# Nanobody design review: a putative phosphoribosyltransferase

The target is a putative phosphoribosyltransferase from Actinomycetota.

Target sequence: MNVRAVVSRGGRPDLAGDSLGSVVAPTLLIVGGRDQVVLELNQRAQAVIPGKCQLTVVPGATHLFEEPGTLEQVAKLACDWFIDHLCGPGPSG

Starting nanobody, numbered sequentially along the chain: QVQLVESGGGSVQAGGSLRLSCAASGNTGIIAVMGWFRQAPGKEREGVAALNTYIGSTYYADSVKGRFTVSLDNAKNTVYLQMNSLKPEDTALYYCAASRTVTNPLREFFKNVKYWGQGTQVTVSA

The predicted pose of the binder on its target:
Amino acid sequence: MNVRAVVSRGGRPDLAGDSLGSVVAPTLLIVGGRDQVVLELNQRAQAVIPGKCQLTVVPGATHLFEEPGTLEQVAKLACDWFIDHLCGPGPSG
Amino acid sequence: QVQLVESGGGSVQAGGSLRLSCAASGNTGIIAVMGWFRQAPGKEREGVAALNTYIGSTYYADSVKGRFTVSLDNAKNTVYLQMNSLKPEDTALYYCAASRTVTNPLREFFKNVKYWGQGTQVTVSA
């Protein structure tokens, strides 16, 4: 099975360990702005993922994204990512 | 929605310095990368510098390394471009730019801009 696009919300590099070097699908890493430990882990993961990989922060969010508006921001980010990478190329640059 | 407004452009003789400012307003908490482009007359717009607002890491085009410095004042939501040892070839319209995501490598920011400023002119005379 070939994965075509990935979105991670508050994810951990523990998903992949050595397998991060094999992630070629376009990947969006979403981390809460108050979640500094997880942010650092995701920055490290971003550095070793060979495929397209972008990292964004949801301001004010913690690990669980329970703060008002934070899950809505995640949903918008994820929707845009999937539209961009499952429906066509990303923005022209 | 994010708005970017540049200031600080002007004319200077070669060897001089200028500091550009870009004030961000609106929903500024979503800004992950801020940076600068420039476009000289008759040339393609090119990336100059970028700053990852999460960790403070930076990227500089080779033509400006050692002469230009990008920095951020979080309290004012303002990014600066300090331009030293200016040369006539630095003459251009300078644009502030921003994105919601950090790319890897950071220089890919220049292909991932979501918000643009209006531009401020820098003119360097011989």

None of these binders has been made or assayed, so every structure and binding effect described here is a prediction.

## CDR1 and the start of CDR3

Gly29Ser, in the binder's CDR1, ranks lower than the starting design, which remains the parent. Gly29 only grazes the target's Pro59, and the serine variant cannot be placed reliably on the target. Serine allows fewer backbone shapes than glycine, which may matter in this pose, but so faint a contact does not explain the result.

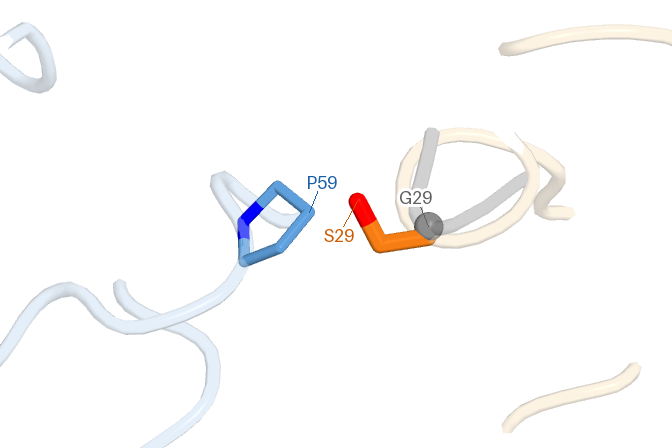
Gly29Ser near target Pro59, overlaid on the parent's pose, with the old side chain gray, the new one orange and target residues blue. Throughout, dashed lines are the polar contacts of just the one model drawn; a bond that most other predictions lack is treated as absent in the text.

Gly29Ser/Arg100Tyr/Thr103Asp underperforms in silico. In the parent's CDR3, Arg100 hydrogen-bonds through its backbone to target Thr56 and lies against Leu77, while Thr103 rests on target Gln54. The variant's binding mode is uncertain, and with three replacements at once, none can be singled out.

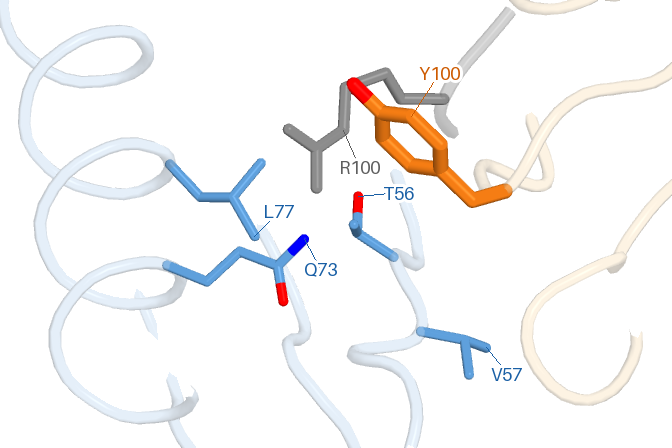
Arg100Tyr with target Thr56, Val57, Gln73 and Leu77.

Arg100Ile/Thr101Leu comes out far behind in the prediction. Besides altering the side chain against target Leu77, it changes binder Thr101, which hydrogen-bonds to target Gln54 and fits against Gln54 and Thr56. Leucine has no hydroxyl and is bulkier, a plausible mismatch with these polar residues, though no dependable structure emerges to confirm it.

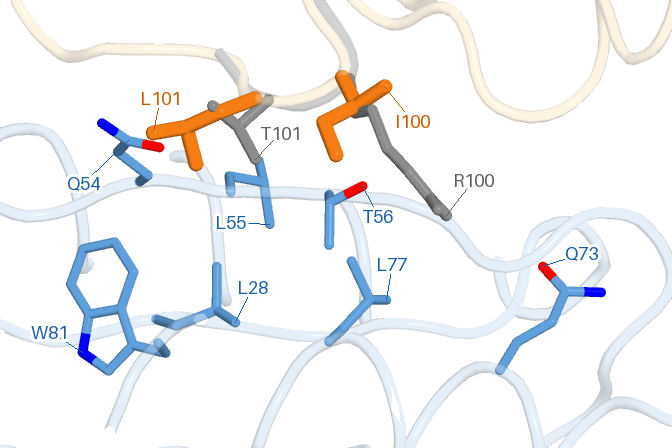
Arg100Ile and Thr101Leu overlaid on the parent's pose, near target Gln54, Thr56, Gln73 and Leu77.

Arg100Lys alone is predicted to destabilize the complex greatly, leaving the binder's position unresolved. Lysine keeps the positive charge and could in principle keep the backbone bond to target Thr56. Charge is therefore not enough, and arginine's longer reach or flat tip may be what suits the surface around target Leu77 in this pose.

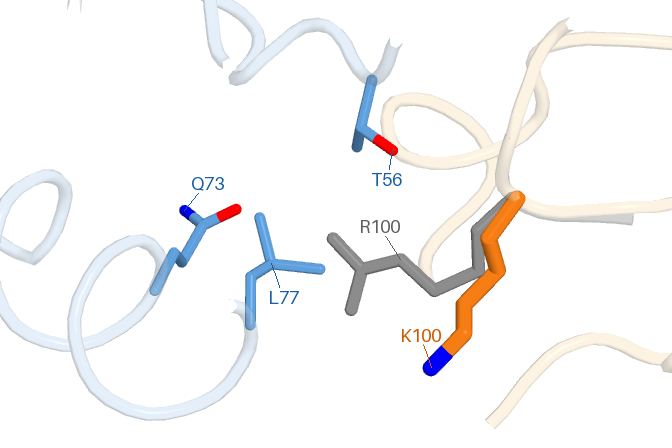
Arg100Lys with target Thr56, Gln73 and Leu77.

## CDR2 and the middle of CDR3

Tyr54Phe/Val102Ile ranks lower, with no trustworthy pose. In the parent, Tyr54 of CDR2 covers target Leu39, Leu55, Thr56 and Val57 and hydrogen-bonds to the Val57 backbone, a bond that phenylalanine's side chain cannot make. Binder Val102 uses its main chain to bond with target Gln46 and the Leu55 backbone. Either the missing hydroxyl or the extra bulk at 102 could be responsible.

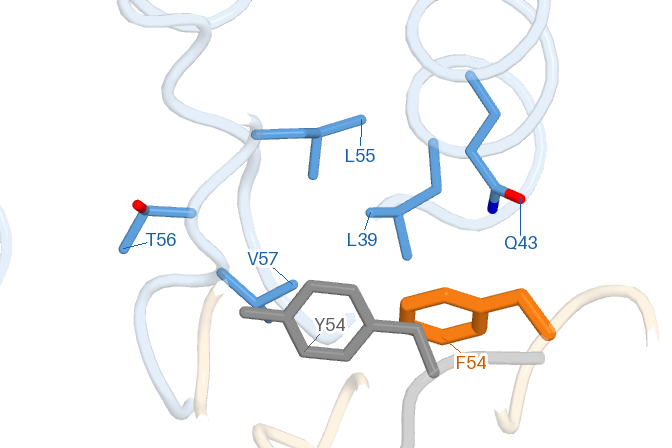
Tyr54Phe among target Leu39, Gln43, Leu55, Thr56 and Val57.

Ile30Pro/Val102Ile/Asn112Asp also falls behind in the prediction and has no well-defined placement. Binder Ile30 just brushes target Pro59 and Gln73, and Asn112 in CDR3 scarcely reaches target Gln54. Proline constrains the CDR1 backbone, and aspartate adds a charge. Val102Ile has now appeared in two lower-ranked variants, but never by itself.

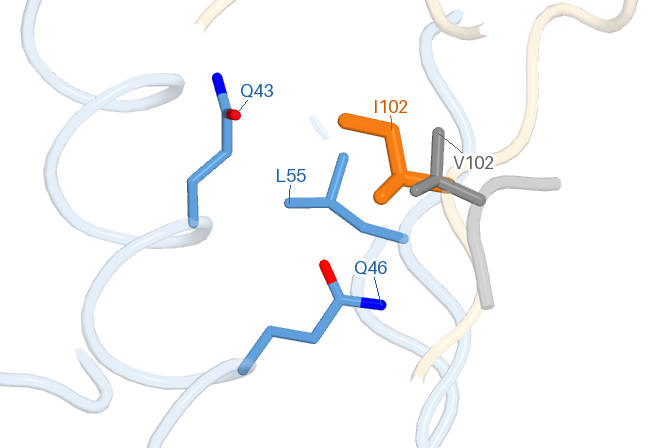
Val102Ile with target Gln43, Gln46 and Leu55.

Ile55Thr/Thr103Asp outperforms the starting design in silico and becomes the new parent. Binder position 55, in CDR2, has only a glancing contact with target Gln43 before and after. At 103, aspartate keeps threonine's contact with target Gln54 and adds a hydrogen bond to it. A carboxylate is a good acceptor for a glutamine amide, so this bond is a likely contributor, although the two replacements are not tried separately.

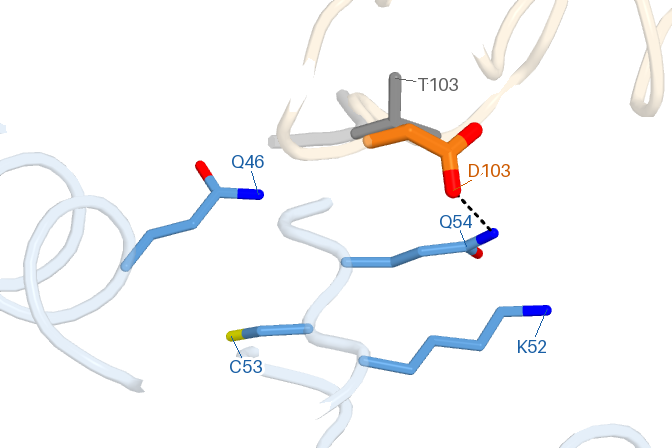
Thr103Asp with target Gln46, Lys52, Cys53 and Gln54.

Tyr54Phe/Thr55Ile/Asn112Asp ranks far lower than this new parent, and its pose is indeterminate. It restores isoleucine near target Gln43, puts a charge at the fringe of Gln54, and again removes the tyrosine hydroxyl that bonds to the target's Val57 backbone. That hydroxyl may help hold the parent's pose, but the evidence remains mixed with other changes.

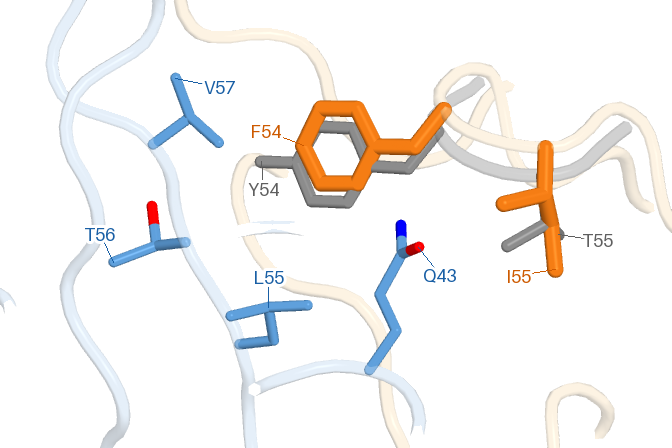
Tyr54Phe and Thr55Ile with target Gln43, Leu55, Thr56 and Val57.

Tyr54Thr/Thr55Pro/Arg100Phe is predicted to destabilize the complex severely. The parent's Arg100 now hydrogen-bonds to target Gln73 in addition to its Thr56 and Leu77 contacts, and phenylalanine has no polar group to offer there. In CDR2, the ring over the target strand disappears and proline stiffens the loop. Without a credible model of the complex, these effects cannot be separated.

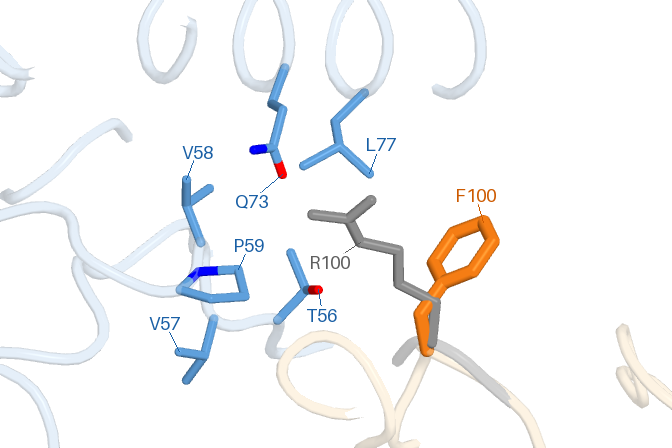
Arg100Phe overlaid on the parent's pose, near target Thr56, Val57, Pro59, Gln73 and Leu77.

Tyr54Val/Asn104Thr underperforms by a wide margin in silico and docks in no convincing way. Valine is probably too short to cover target Leu55, Thr56 and Val57 as tyrosine does. In CDR3, Asn104 leans on target Gln46 and hydrogen-bonds to its backbone, a reach that threonine may lack. Both replacements shorten side chains that make hydrogen bonds in the parent.

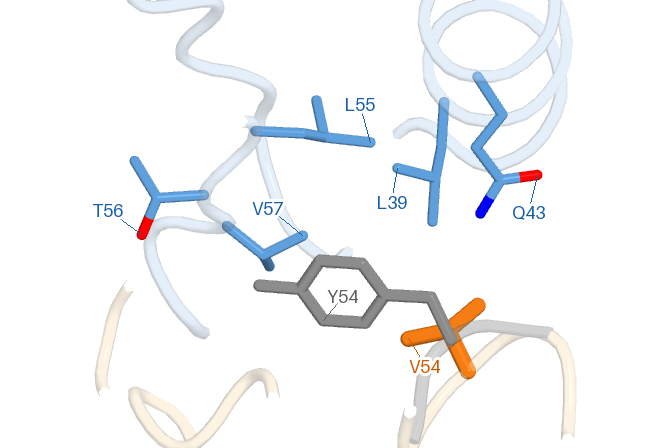
Tyr54Val overlaid on the parent's pose, with target Leu39, Gln43, Leu55, Thr56 and Val57.

## CDR1 and the neighboring loops

Gly29Ile/Ile30Val/Thr101Leu comes out far behind in the prediction, its orientation unsettled. It adds a branched side chain at 29 and trims Ile30, which in this parent sits against target Pro59. It also removes Thr101's hydroxyl from beside target Gln54. Both variants carrying Thr101Leu drop sharply, which suggests a preference for a small polar residue there without proving it.

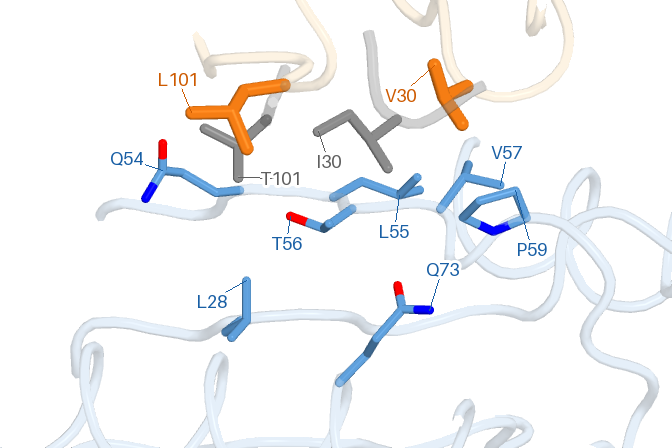
Thr101Leu and Ile30Val with target Gln54, Thr56, Val57 and Pro59.

Gly29Ala/Thr55Ser/Asn112Thr ranks much lower and yields no reliable complex. All three parent residues are peripheral, lightly touching target Pro59, Gln43 and Gln54 respectively. These contacts do not account for so large a loss, and an effect on loop shape is only a possibility.

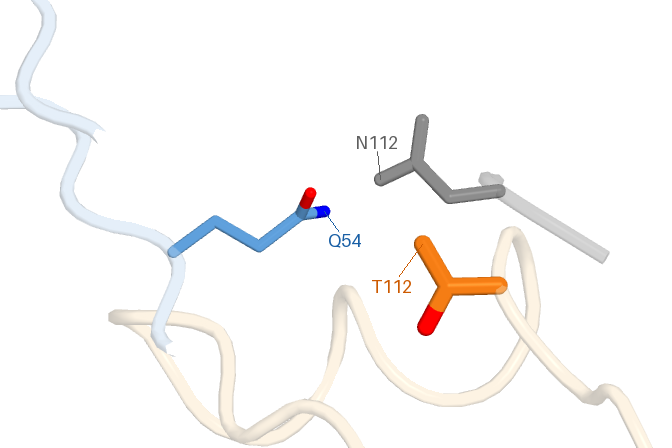
Asn112Thr beside target Gln54.

Gly29Ser/Ile30Val/Asp103Ser is predicted to destabilize the complex strongly, and where it would sit is unclear. Valine offers target Pro59 less nonpolar surface than isoleucine does. Serine at 103 is shorter than aspartate and uncharged, so it may miss the hydrogen bond to target Gln54. Gly29Ser also ranked lower alone, leaving three candidate causes.

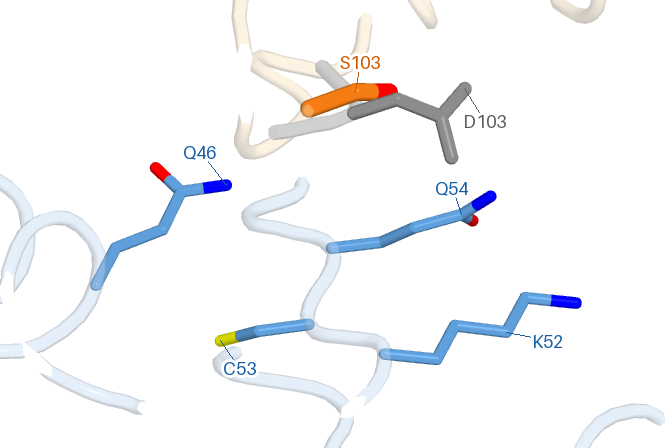
Asp103Ser with target Gln46, Lys52, Cys53 and Gln54.

Ala32Leu comes out ahead in the prediction and is carried forward as the parent. Alanine at this CDR1 position has no consistent contact, whereas leucine nestles against target Leu39, Leu55 and Val57. These form a hydrophobic patch between a helix and a strand, and burying it is the probable source of the gain.

The binder also shifts on the target. Its Gly29 gains a backbone hydrogen bond to target Gln36, and Ile30 meets target Gly33 and Val57. Binder Tyr54 gives up its contacts with target Leu55 and Thr56 and its bond to the Val57 backbone, so that bond is dispensable in the new arrangement.

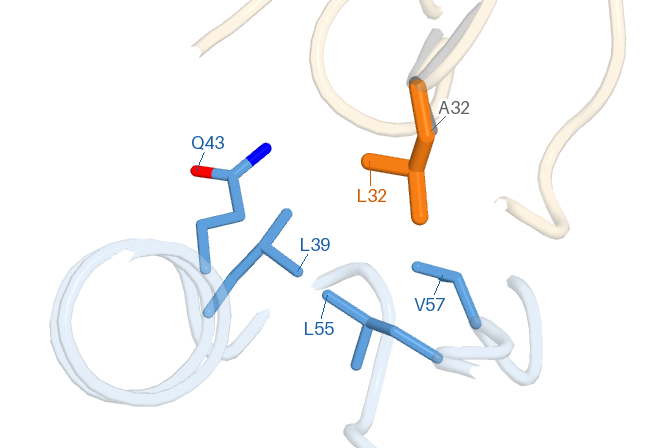
Ala32Leu with target Leu39, Gln43, Leu55 and Val57, the earlier binder overlaid on the new pose.

Gly29Ser/Val33Ala/Arg100Tyr outperforms the Leu32 parent in silico and takes its place. In the shifted pose, Arg100 pairs backbone to backbone with target Val57, makes another hydrogen bond to that backbone, and lies on Pro59. Tyrosine keeps the pairing and loses the other bond, but rests on both Val57 and Pro59, nonpolar surfaces well suited to a ring. Ser29 loses glycine's bond to target Gln36 and only skims Gly33, Gln36 and Leu39, while binder position 33 has no stable contact either way.

The ring is a plausible source of the gain, though it is not isolated. Gly29Ser and Arg100Tyr appeared together in a lower-ranked variant before the shift, so their value probably depends on the pose and the surrounding sequence.

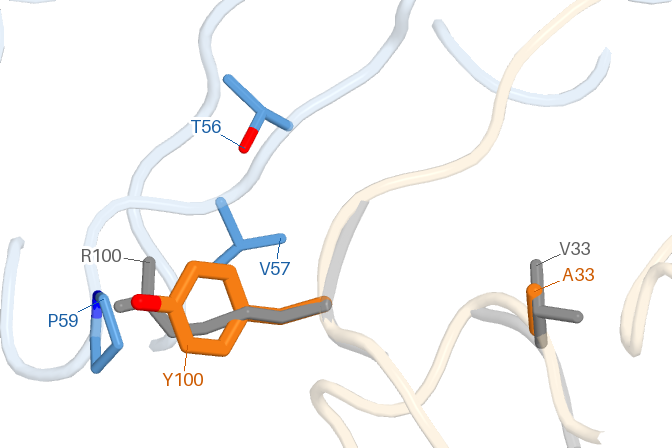
Arg100Tyr and Val33Ala, with target Thr56, Val57 and Pro59.

Asn27Glu/Thr28Ile/Thr53Val ranks about level with the parent, which is kept. Neither the CDR1 positions 27 and 28 nor the CDR2 position 53 holds a lasting target contact before or after, consistent with the lack of effect. Binder Ser29 gains a backbone hydrogen bond to target Gln36, with no evident benefit.

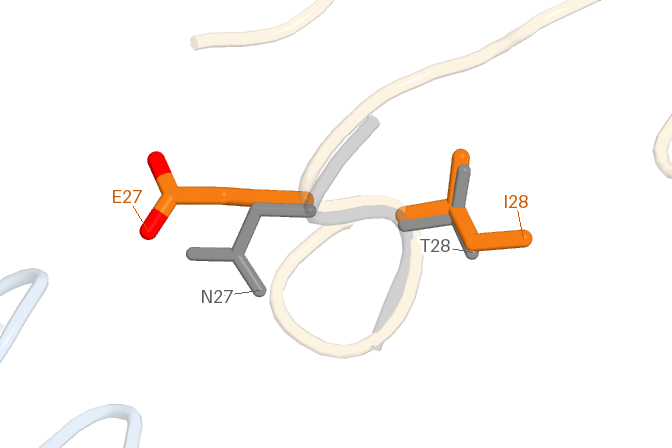
Asn27Glu and Thr28Ile, with no target residue near enough to be drawn.

## The interface as a whole

The best design carries Gly29Ser/Ala32Leu/Val33Ala/Ile55Thr/Arg100Tyr/Thr103Asp. It ranks far higher than the starting design, and its interface is modelled with confidence.

Final sequence: QVQLVESGGGSVQAGGSLRLSCAASGNTSIILAMGWFRQAPGKEREGVAALNTYTGSTYYADSVKGRFTVSLDNAKNTVYLQMNSLKPEDTALYYCAASYTVDNPLREFFKNVKYWGQGTQVTVSA

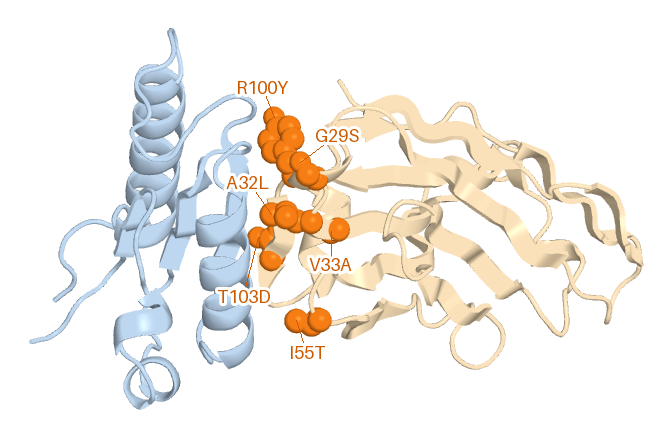
The final complex, with the target pale blue, the binder pale orange and side chains that differ from the start as orange spheres.

The predictions favor a binder whose CDR3 runs along the target strand from Cys53 to Val57. Binder Tyr100, Val102 and Asn104 pair their backbones with target Val57, Leu55 and Cys53, and the Val102 backbone also bonds to Gln46. Between them, short polar side chains suit the strand's polar residues: Thr101 hydrogen-bonds to target Thr56, and Asp103 to Gln54.

They also favor nonpolar cover beside that strand. The clearest case is leucine at binder position 32, on target Leu39, Leu55 and Val57. Ile30 covers target Gly33, Val57 and Pro59, and in this pose a tyrosine at 100 shares the last two. Binder Tyr54 ends up against the helix at target Glu40, Gln43 and Arg44.

Variants with leucine at 101, isoleucine at 102, a smaller residue at 30, or anything but tyrosine at 54 all rank lower. The predictions argue for avoiding these, with the caveat that each was tried only in combination and before the pose shifted. Lysine at 100 fares very poorly by itself in the starting pose, while binder positions 27, 28 and 53 appear tolerant but offer no computed gain.